Worked example: improving a nanobody against a DUF6894 domain-containing protein

The target is a DUF6894 domain-containing protein from Rhizobiaceae, and the binder is a nanobody. Residues are numbered sequentially along each chain.

Target sequence: MPHFYFNLVDHEGFSGGEEAYAFPDVATALVEAEIVLAEMALDGLPQGPLGRLEVEVLDEARVCVGKVSLELRRQIFP

Starting nanobody: QVQLQESGGGLVQAGGSLRLSCAASGSIFDLRSAGWYRQAPGKQRELVAHSYSFVFLLYADSVKGRFTISRDNAKNTVYLQMNSLKPEDTAVYYCNALIIDDSGDLGIYWGQGTQVTVSS

Predicted starting complex, target first:
């Protein structure tokens, strides 16, 4: 069963994704990455004016095989 | 109905270790994620370590390599192993968790906090 890493892109002050986890395929790993993003959003992420969370899914060779992202946009009208 | 109870805090000398526990009890169907925050006097609460779906472990850079988050699946308990403690780690540590209860309701829960004091 292939192993995948999850990498949080461009998030200052934090690091993670050093452990690999087994999934049947890239598509299943991407679904899990989507769930991780949703849980981070409930925890109060993303932060900043261009609030964006991006998780890369990497194979065992650390090659990116997929990405998922969330973006929060706020617009105040006069 | 759902409660988080922290334990394991205390006074320790710099360079020492502590292990915090966060036991979730009550009407728990699924413990989705859990983590640890801390707040020092006069500062904002900050994320220390979090385990999202327990497949993505995130650490603040200030604790990376010194702190380890883990889970005992059978006990609905999350741990924070804190090694090589520094005076800067002095804070109240809070457990938080995302839990689906037995009624199917999703909630965010916080513990009461446990004091960690690191003396030089």
């Amino acid at each position: 069963m292939p192993h995948f890493y999850f990498n949080l892109v461009d998030h200052e002050g934090f690091s993670g994704g050093e452990e690999a986890y087994a999934f049947p395929d890239v598509a299943t790993a991407l679904v899990e990455a989507e769930i991780v993003l949703a849980e981070m959003a409930l925890d109060g992420l993303p932060q900043g004016p261009l609030g964006r969370l991006e998780v890369e899914v990497l194979d065992e060779a650390r090659v990116c095989v997929g990405k998922v992202s969330l973006e929060l946009r706020r617009q105040i009208f006069p | 109905q759902v409660q988080l109870q922290e334990s394991g805090g205390g006074l320790v000398q710099a360079g020492g270790s502590l292990r915090l526990s966060c036991a979730a009890s009550g009407s728990i169907f699924d413990l989705r994620s859990a983590g640890w925050y801390r707040q020092a006097p006069g500062k904002q609460r900050e994320l220390v370590a979090h385990s999202y779906s327990f497949v993505f472990l995130l650490y603040a850079d200030s604790v990376k390599g010194r702190f380890t988050i883990s889970r005992d699946n059978a006990k609905n308990t999350v741990y924070l192993q804190m090694n090589s403690l520094k005076p800067e780690d002095t804070a109240v540590y809070y457990c938080n968790a995302l839990i689906i209860d037995d009624s199917g309701d999703l909630g965010i829960y916080w513990g009461q906090g446990t004091q960690v004091t690191v003396s030089s």

All structures and binding effects described here were computed, and none was measured.

The first mutant carried two edits, Y52D and L106V. In the starting design, binder Y52, in CDR2, lay against target residues V36, E39, M40 and D43 and formed a hydrogen bond to D43. Binder L106, in CDR3, made only slight contact with target L42. Bearing the Y52D and L106V substitutions, the binder was predicted to bind the target far less strongly, so the starting design remained the incumbent. The model gave no reliable placement for either new side chain. A likely reason is that Y52D replaced a large aromatic ring with a small acid close to two target acids, E39 and D43, though the pair of edits was never separated.

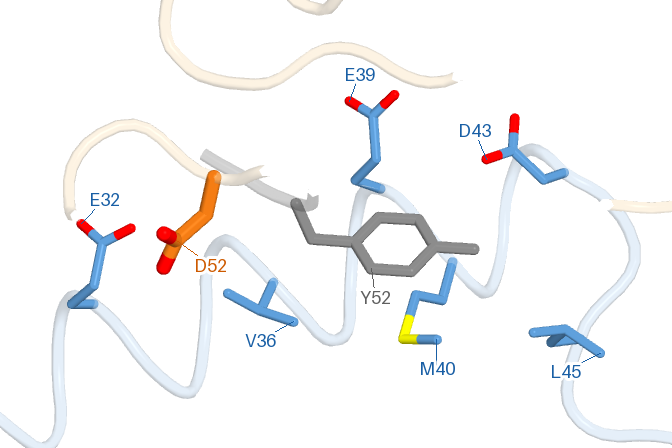
Y52D in close-up, with the old side chain in gray, the new one in orange and target residues E32, V36, E39, M40, D43 and L45 in blue. Each close-up shows one of several predicted models, with close polar atoms joined by dashes; the text follows the consensus of the predictions, so the two can differ.

The next mutant tested L58M. Binder L58, in CDR2, rested against F14 and S15 in a loop of the target. In silico, L58M was expected to leave affinity for the target about the same, and the incumbent stood. M58 kept its contact with F14 and reached L45, while the contact with S15 disappeared. Both side chains are nonpolar and similar in size, which probably explains why the exchange mattered so little.

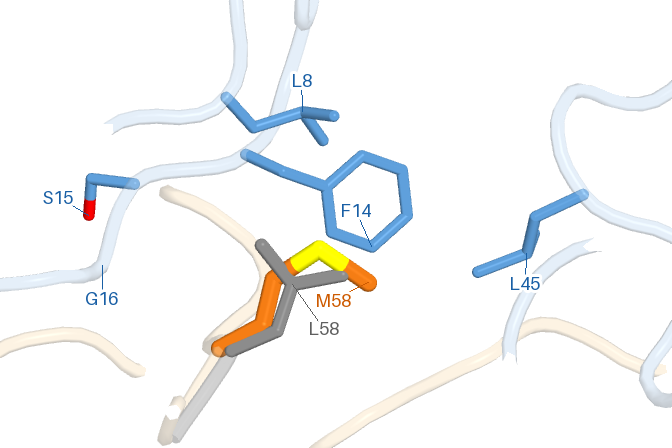
L58M in close-up, with target residues L8, F14, S15, G16 and L45.

Three edits came together in the following mutant: A34V in CDR1, V55I in CDR2 and D102E in CDR3. Neither A34 nor D102 had a steady contact with the target. Binder V55 touched target Y21 and E32. In comparison to the incumbent, the binder carrying A34V, V55I and D102E showed essentially no change in predicted affinity, and it was not carried forward. I55 touched F6 and V36 as well as Y21 and E32, and its backbone formed a hydrogen bond to Y21. V34 and E102 still had no steady contact, and Y52 lost its contact with V36. The slightly larger side chain at 55 probably found more nonpolar surface, but the added contacts brought no clear predicted benefit.

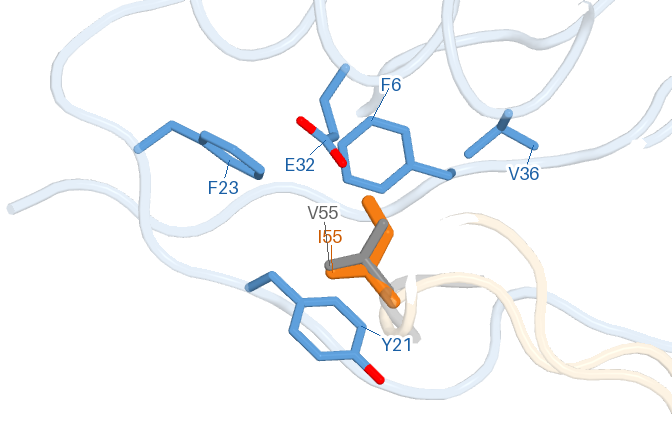
V55I in close-up, with target residues F6, Y21, F23, E32 and V36.

S33T was tried next, on the unchanged starting design. Binder S33, in CDR1, only grazed target E39. The best guess was that S33T left predicted binding roughly unchanged, so the incumbent was kept. T33 sat more firmly against E39, while Y52 again lost its contact with V36. The extra methyl group of threonine probably accounts for the fuller contact at 33, and the loss at Y52 may have offset it.

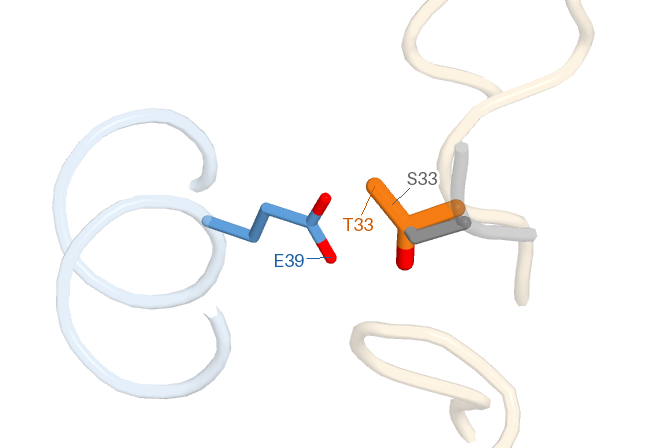
S33T in close-up, with target residue E39.

Y59I changed another CDR2 position. Binder Y59 was joined to target S15 by a hydrogen bond between the two backbones. The reading for Y59I was probably no real difference in predicted affinity, and the incumbent did not change. The backbone hydrogen bond survived, the I59 side chain now touched S15, and the side chain of binder D61 gained a hydrogen bond to the backbone of S15. Because the main link at 59 is made by the backbone, it probably tolerates a change of side chain.

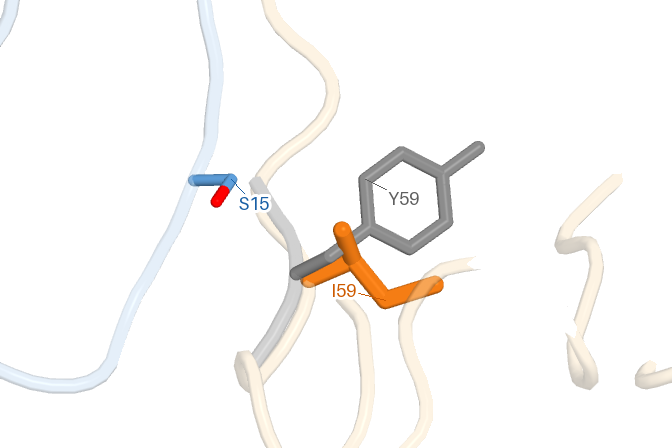
Y59I in close-up, with target residue S15.

Position 52 was then revisited with Y52F, which removes only the hydroxyl group of the tyrosine. In the incumbent, that residue touched V36, E39, M40 and D43 and held a hydrogen bond to D43. Bearing the Y52F substitution, the binder was predicted to bind the target with about the same strength, and the incumbent stayed in place. F52 lost the hydrogen bond but kept all four other contacts and added one with L45. The aromatic ring probably supplies much of what this position offers, with the hydroxyl group contributing less.

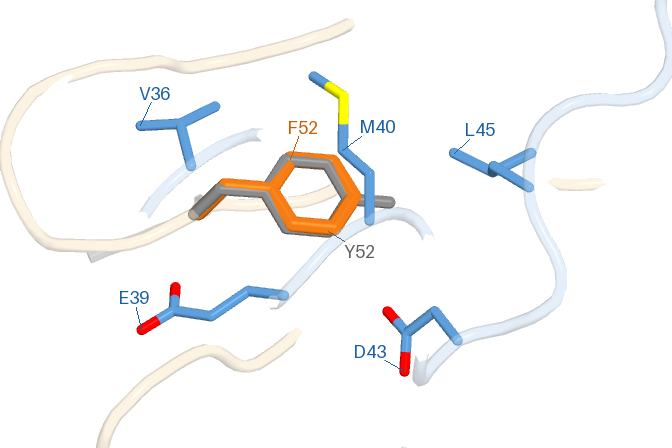
Y52F in close-up, with target residues V36, E39, M40, D43 and L45.

L58Q put a polar side chain at a position where leucine had lain against F14 and S15. In silico, L58Q was expected to lower affinity for the target by a large margin, and the edit was dropped. The model could not place Q58 with confidence, so its new contacts are unknown. This was a single edit, so the predicted loss belongs to it alone. The probable reason is polarity: glutamine's amide is poorly suited to a place beside the phenylalanine ring of F14, where nonpolar methionine had been accepted.

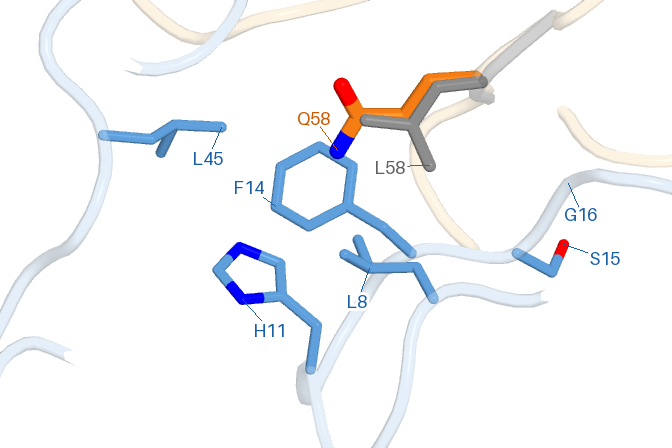
L58Q laid onto the earlier design's pose, with target residues L8, H11, F14, S15, G16 and L45.

The next mutant combined S33V with Y52L. Binder S33 had its slight contact with E39, and Y52 had its contacts with V36, E39, M40 and D43 and its hydrogen bond to D43. In comparison to the incumbent, the binder carrying S33V and Y52L showed a large loss of predicted affinity, and neither edit was kept. Neither V33 nor L52 could be placed reliably. Leucine is nonpolar but has no aromatic ring, and since Y52F had been predicted neutral, loss of the ring is a plausible cause. S33V may also have contributed.

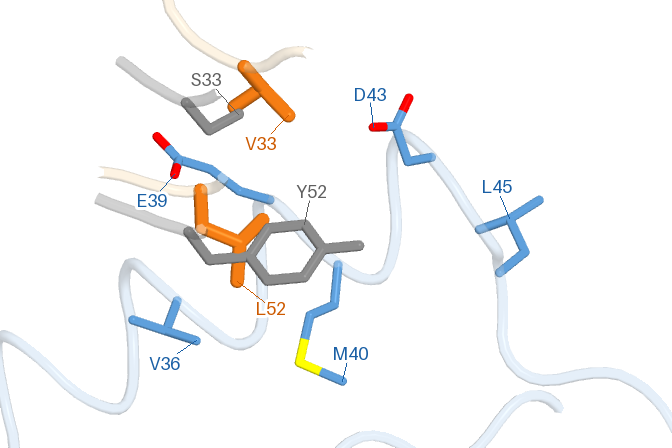
Y52L and S33V in close-up, with target residues V36, E39, M40, D43 and L45.

L106F enlarged a CDR3 side chain that had only a light contact with target L42. The best guess was that L106F left predicted binding about where it was, and the incumbent was retained. F106 made the same light contact with L42. The ring added bulk, but apparently little new contact with the target, which would fit the flat result.

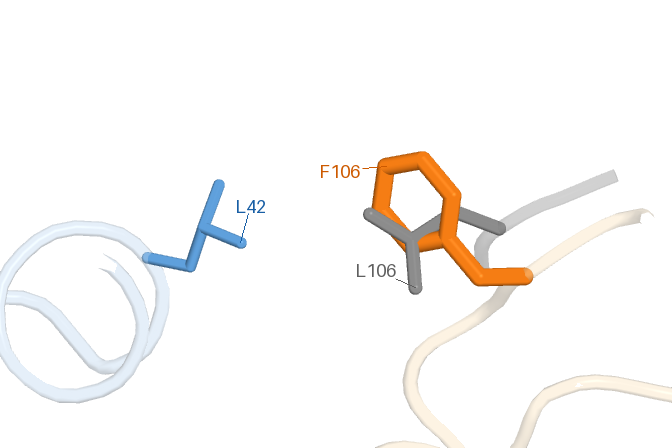
L106F in close-up, with target residue L42.

Two neighboring CDR2 residues changed together in the mutant carrying F54H and V55E. Binder F54 lightly touched target Y21, and V55 touched Y21 and E32. The reading for F54H and V55E was probably a loss in predicted affinity, a plain one, and the incumbent was unchanged. Neither new side chain had a dependable position in the model. V55E set an acid where valine had touched the acidic E32, so repulsion between like charges is a reasonable suspicion, but the share due to F54H is unknown.

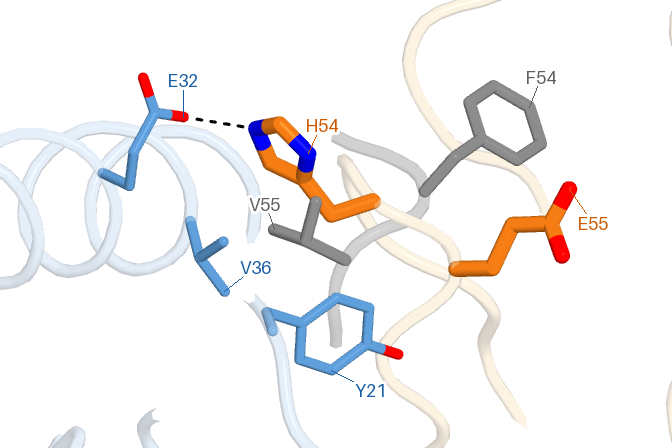
F54H and V55E in close-up, with target residues Y21, E32 and V36.

Three edits, S53N, L58N and L98Y, were made at once in the next mutant. Binder S53 hydrogen-bonded to target E39 through both its backbone and its side chain. L58 lay against F14 and S15, and L98, in CDR3, against E39 and L42. Bearing the S53N, L58N and L98Y substitutions, the binder was predicted to bind the target less strongly, and all three were discarded. None of the new residues could be located with confidence. L58N again put an amide in the nonpolar place beside F14, which may have contributed, but the result cannot be divided among the three edits.

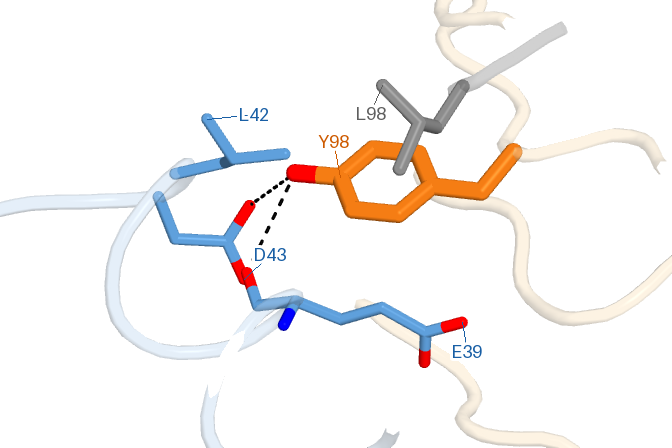
L98Y in close-up, with target residues E39, L42 and D43.

I108Y altered a CDR3 residue that only brushed target L42. In silico, I108Y was expected to make little difference to affinity for the target, so the incumbent remained. Y108 formed a hydrogen bond to D43, and its light contact with L42 was no longer seen. Tyrosine's hydroxyl group makes such a bond possible, but the exchange of one modest contact for another probably came out nearly even.

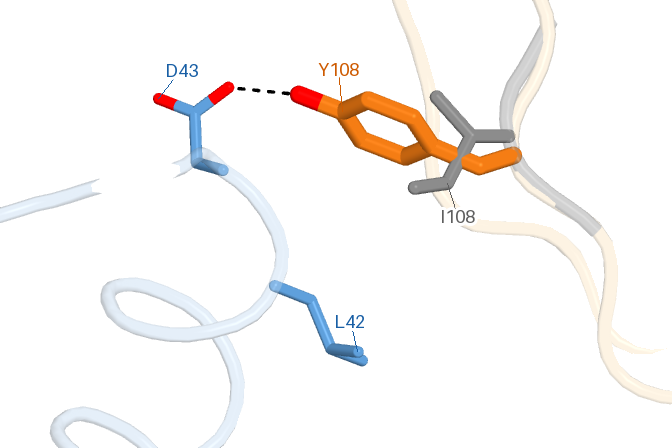
I108Y in close-up, with target residues L42 and D43.

N96D replaced a neutral CDR3 side chain with an acid. Binder N96 had only a marginal contact with target D43. In comparison to the incumbent, the binder carrying N96D showed a gain in predicted affinity, and it became the new incumbent. The contacts do not explain this. D96 lay near D43, and two negative charges close together would ordinarily be expected to repel. As a single edit, N96D can be credited with the predicted gain, but its cause remains open.

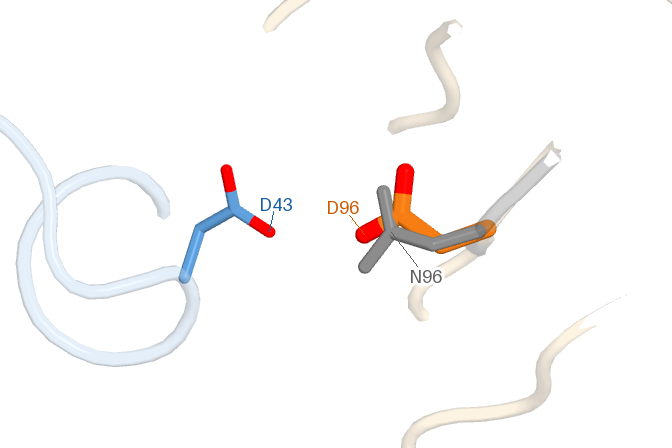
N96D in close-up, with target residue D43.

With D96 in place, S53H was tested by itself. In this incumbent, the S53 side chain hydrogen-bonded to target E32 and E39, and its backbone hydrogen-bonded to E39. The best guess was that S53H left predicted binding much the same, so the N96D design stayed the incumbent. H53 kept all of those hydrogen bonds and also lay against I35 and E39, while V55 lost its contact with E32. The larger histidine probably reached more of the target, but that loss may have offset the gain.

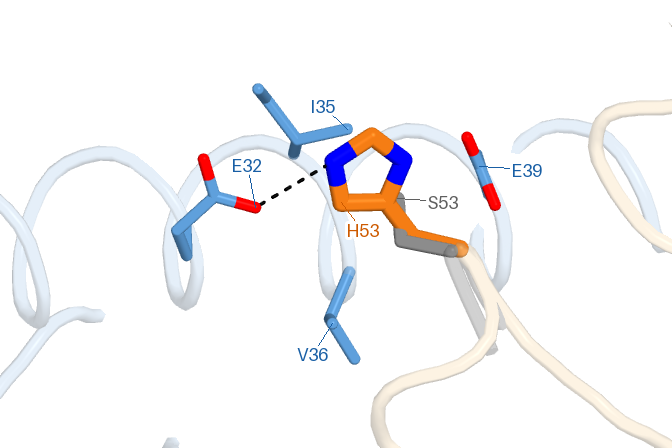
S53H in close-up, with target residues E32, I35, V36 and E39.

S53H then returned alongside R32P and V55Y. Binder R32, in CDR1, formed a salt bridge with target E39. S53 had the hydrogen bonds just described, and V55 touched F6, Y21 and E32. The reading for R32P, S53H and V55Y was probably a gain in predicted affinity, and all three edits joined N96D in the new incumbent. P32 gave up the salt bridge but still touched E39. H53 kept its hydrogen bonds and reached I35. Y55 touched F6, Y21 and V36, hydrogen-bonded to E32, and gained a backbone hydrogen bond to Y21. Y52 lost its contact with V36. Tyrosine's combination of an aromatic ring and a hydroxyl group probably suits a site that is part nonpolar and part acidic, though the gain belongs to the three edits together.

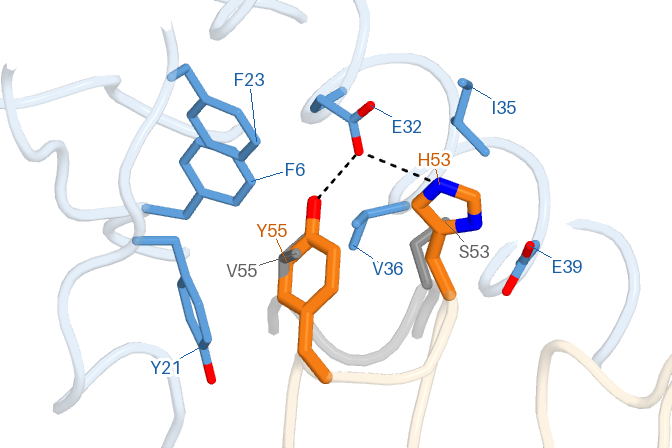
V55Y and S53H in close-up, with target residues F6, Y21, F23, E32, I35, V36 and E39.

The next mutant carried Y55I, Y59S and L98N. In the incumbent, Y55 had the contacts just listed, Y59 held its backbone hydrogen bond with S15, and L98 lay against E39 and L42. Bearing the Y55I, Y59S and L98N substitutions, the binder was predicted to bind the target far less strongly, and the incumbent was kept. I55 retained its contacts with F6, Y21 and V36 and its backbone hydrogen bond to Y21, but not the hydrogen bond to E32. S59 kept the backbone link to S15. N98 touched only L42, L106 gained contact with L42, and Y37 lost a contact with D43. The missing polar contact with E32 may have mattered, but the three edits cannot be told apart.

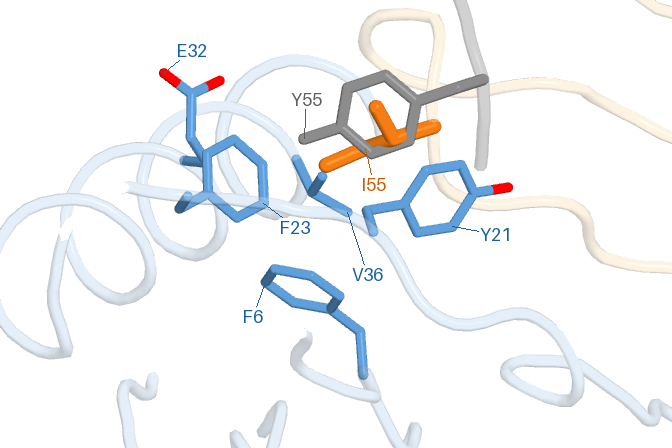
Y55I in close-up, with target residues F6, Y21, F23, E32 and V36.

Y59L and I108V were tried together. Binder Y59 still held its backbone hydrogen bond with target S15, and I108 lay against L42. In silico, Y59L and I108V together were expected to raise affinity for the target, and both were carried forward. L59 preserved the backbone hydrogen bond, and V108 kept the contact with L42. The D61 side chain gained a hydrogen bond to the backbone of S15, while H53 lost its hydrogen bond to E39. These contacts do not clearly explain the gain, since the same addition at D61 had accompanied the neutral Y59I.

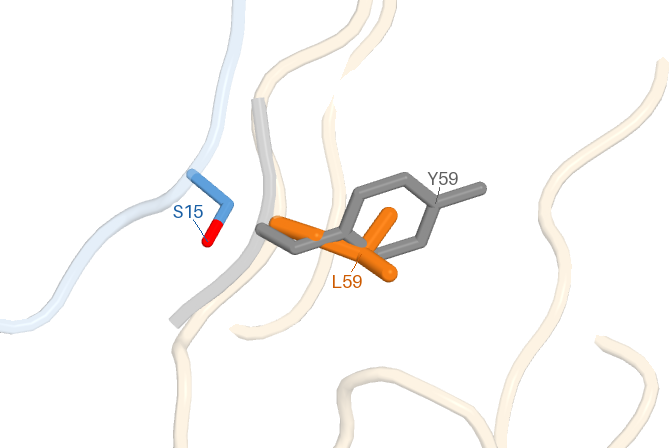
Y59L in close-up, with target residue S15.

Another mutant combined H53S, F54H and D96N, returning positions 53 and 96 to their starting residues. Binder H53 hydrogen-bonded to target E32, lay against I35 and V36, and had a backbone hydrogen bond to E39. F54 had no steady contact, and D96 sat near D43. In comparison to the incumbent, the binder carrying H53S, F54H and D96N showed a large loss of predicted affinity, and none of the edits was kept. S53 preserved both hydrogen bonds but not the contacts with I35 and V36. H54 made no steady contact, and N96 only skimmed D43. L58 gained L8, while P32 lost E39 and Y52 lost L45. The smaller serine probably gave up useful surface, but the individual contributions are unresolved.

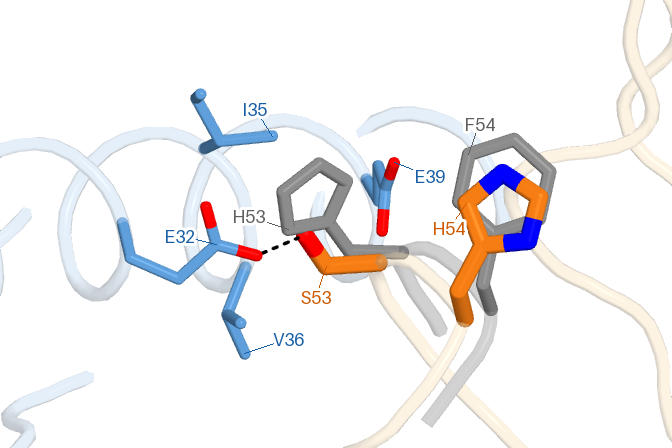
H53S and F54H in close-up, with target residues E32, I35, V36 and E39.

The best design was therefore the incumbent carrying R32P, S53H, V55Y, Y59L, N96D and I108V. It was predicted to bind far more strongly than the starting design, and its modelled interface is held with moderate confidence.

Best design: QVQLQESGGGLVQAGGSLRLSCAASGSIFDLPSAGWYRQAPGKQRELVAHSYHFYFLLLADSVKGRFTISRDNAKNTVYLQMNSLKPEDTAVYYCDALIIDDSGDLGVYWGQGTQVTVSS

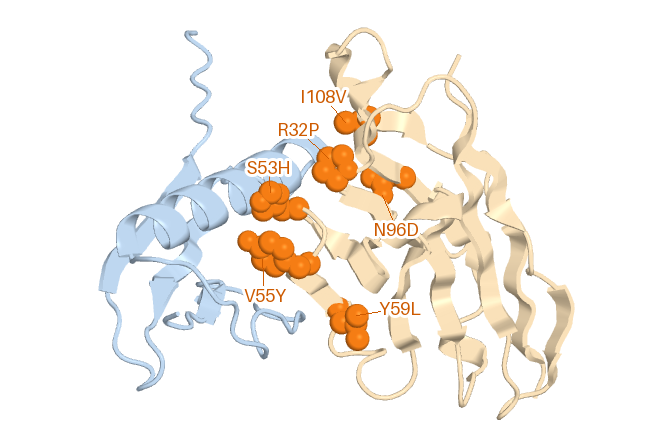
The whole final complex, with the target in pale blue, the binder in pale orange and the side chains that differ from the start as orange spheres.

Taken together, the predictions favor a binder whose CDR2 carries most of the interface. Position 52 should stay aromatic: tyrosine and phenylalanine were predicted to be nearly equal, while aspartate and leucine appeared only in mutants with large losses, each with a second edit. Position 58 should be nonpolar, since leucine and methionine were equivalent beside target F14 and glutamine alone was costly. At 55, tyrosine is the favored choice, able to touch F6 and Y21 and hydrogen-bond to E32. Glutamate there is best avoided, although its loss was shared with F54H. At 53, histidine was neutral alone but belonged to a favorable combination, and it adds contact with I35 while keeping a hydrogen bond to E32.

Position 59 is linked to S15 through its backbone, so its side chain appears fairly free. Isoleucine was neutral and leucine was part of a gain, while serine was seen only in a losing group. In CDR3, leucine at 98 is the safe choice beside E39 and L42, since tyrosine and asparagine there occurred only in losing groups. Small nonpolar residues suit 108, and aspartate at 96 is favored even though its nearness to D43 offers no explanation. In CDR1, proline at 32 was accepted in a winning group despite the lost salt bridge with E39, so that bridge does not seem essential.

The target thus presents nonpolar patches around F6, F14 and V36 beside the acids E32, E39 and D43. The predictions favor aromatic and nonpolar side chains on the patches, with groups able to hydrogen-bond near the acids. They advise against polar amides beside F14 and urge caution with new acids near E32, E39 or D43, with D96 as the reminder that such a rule can fail.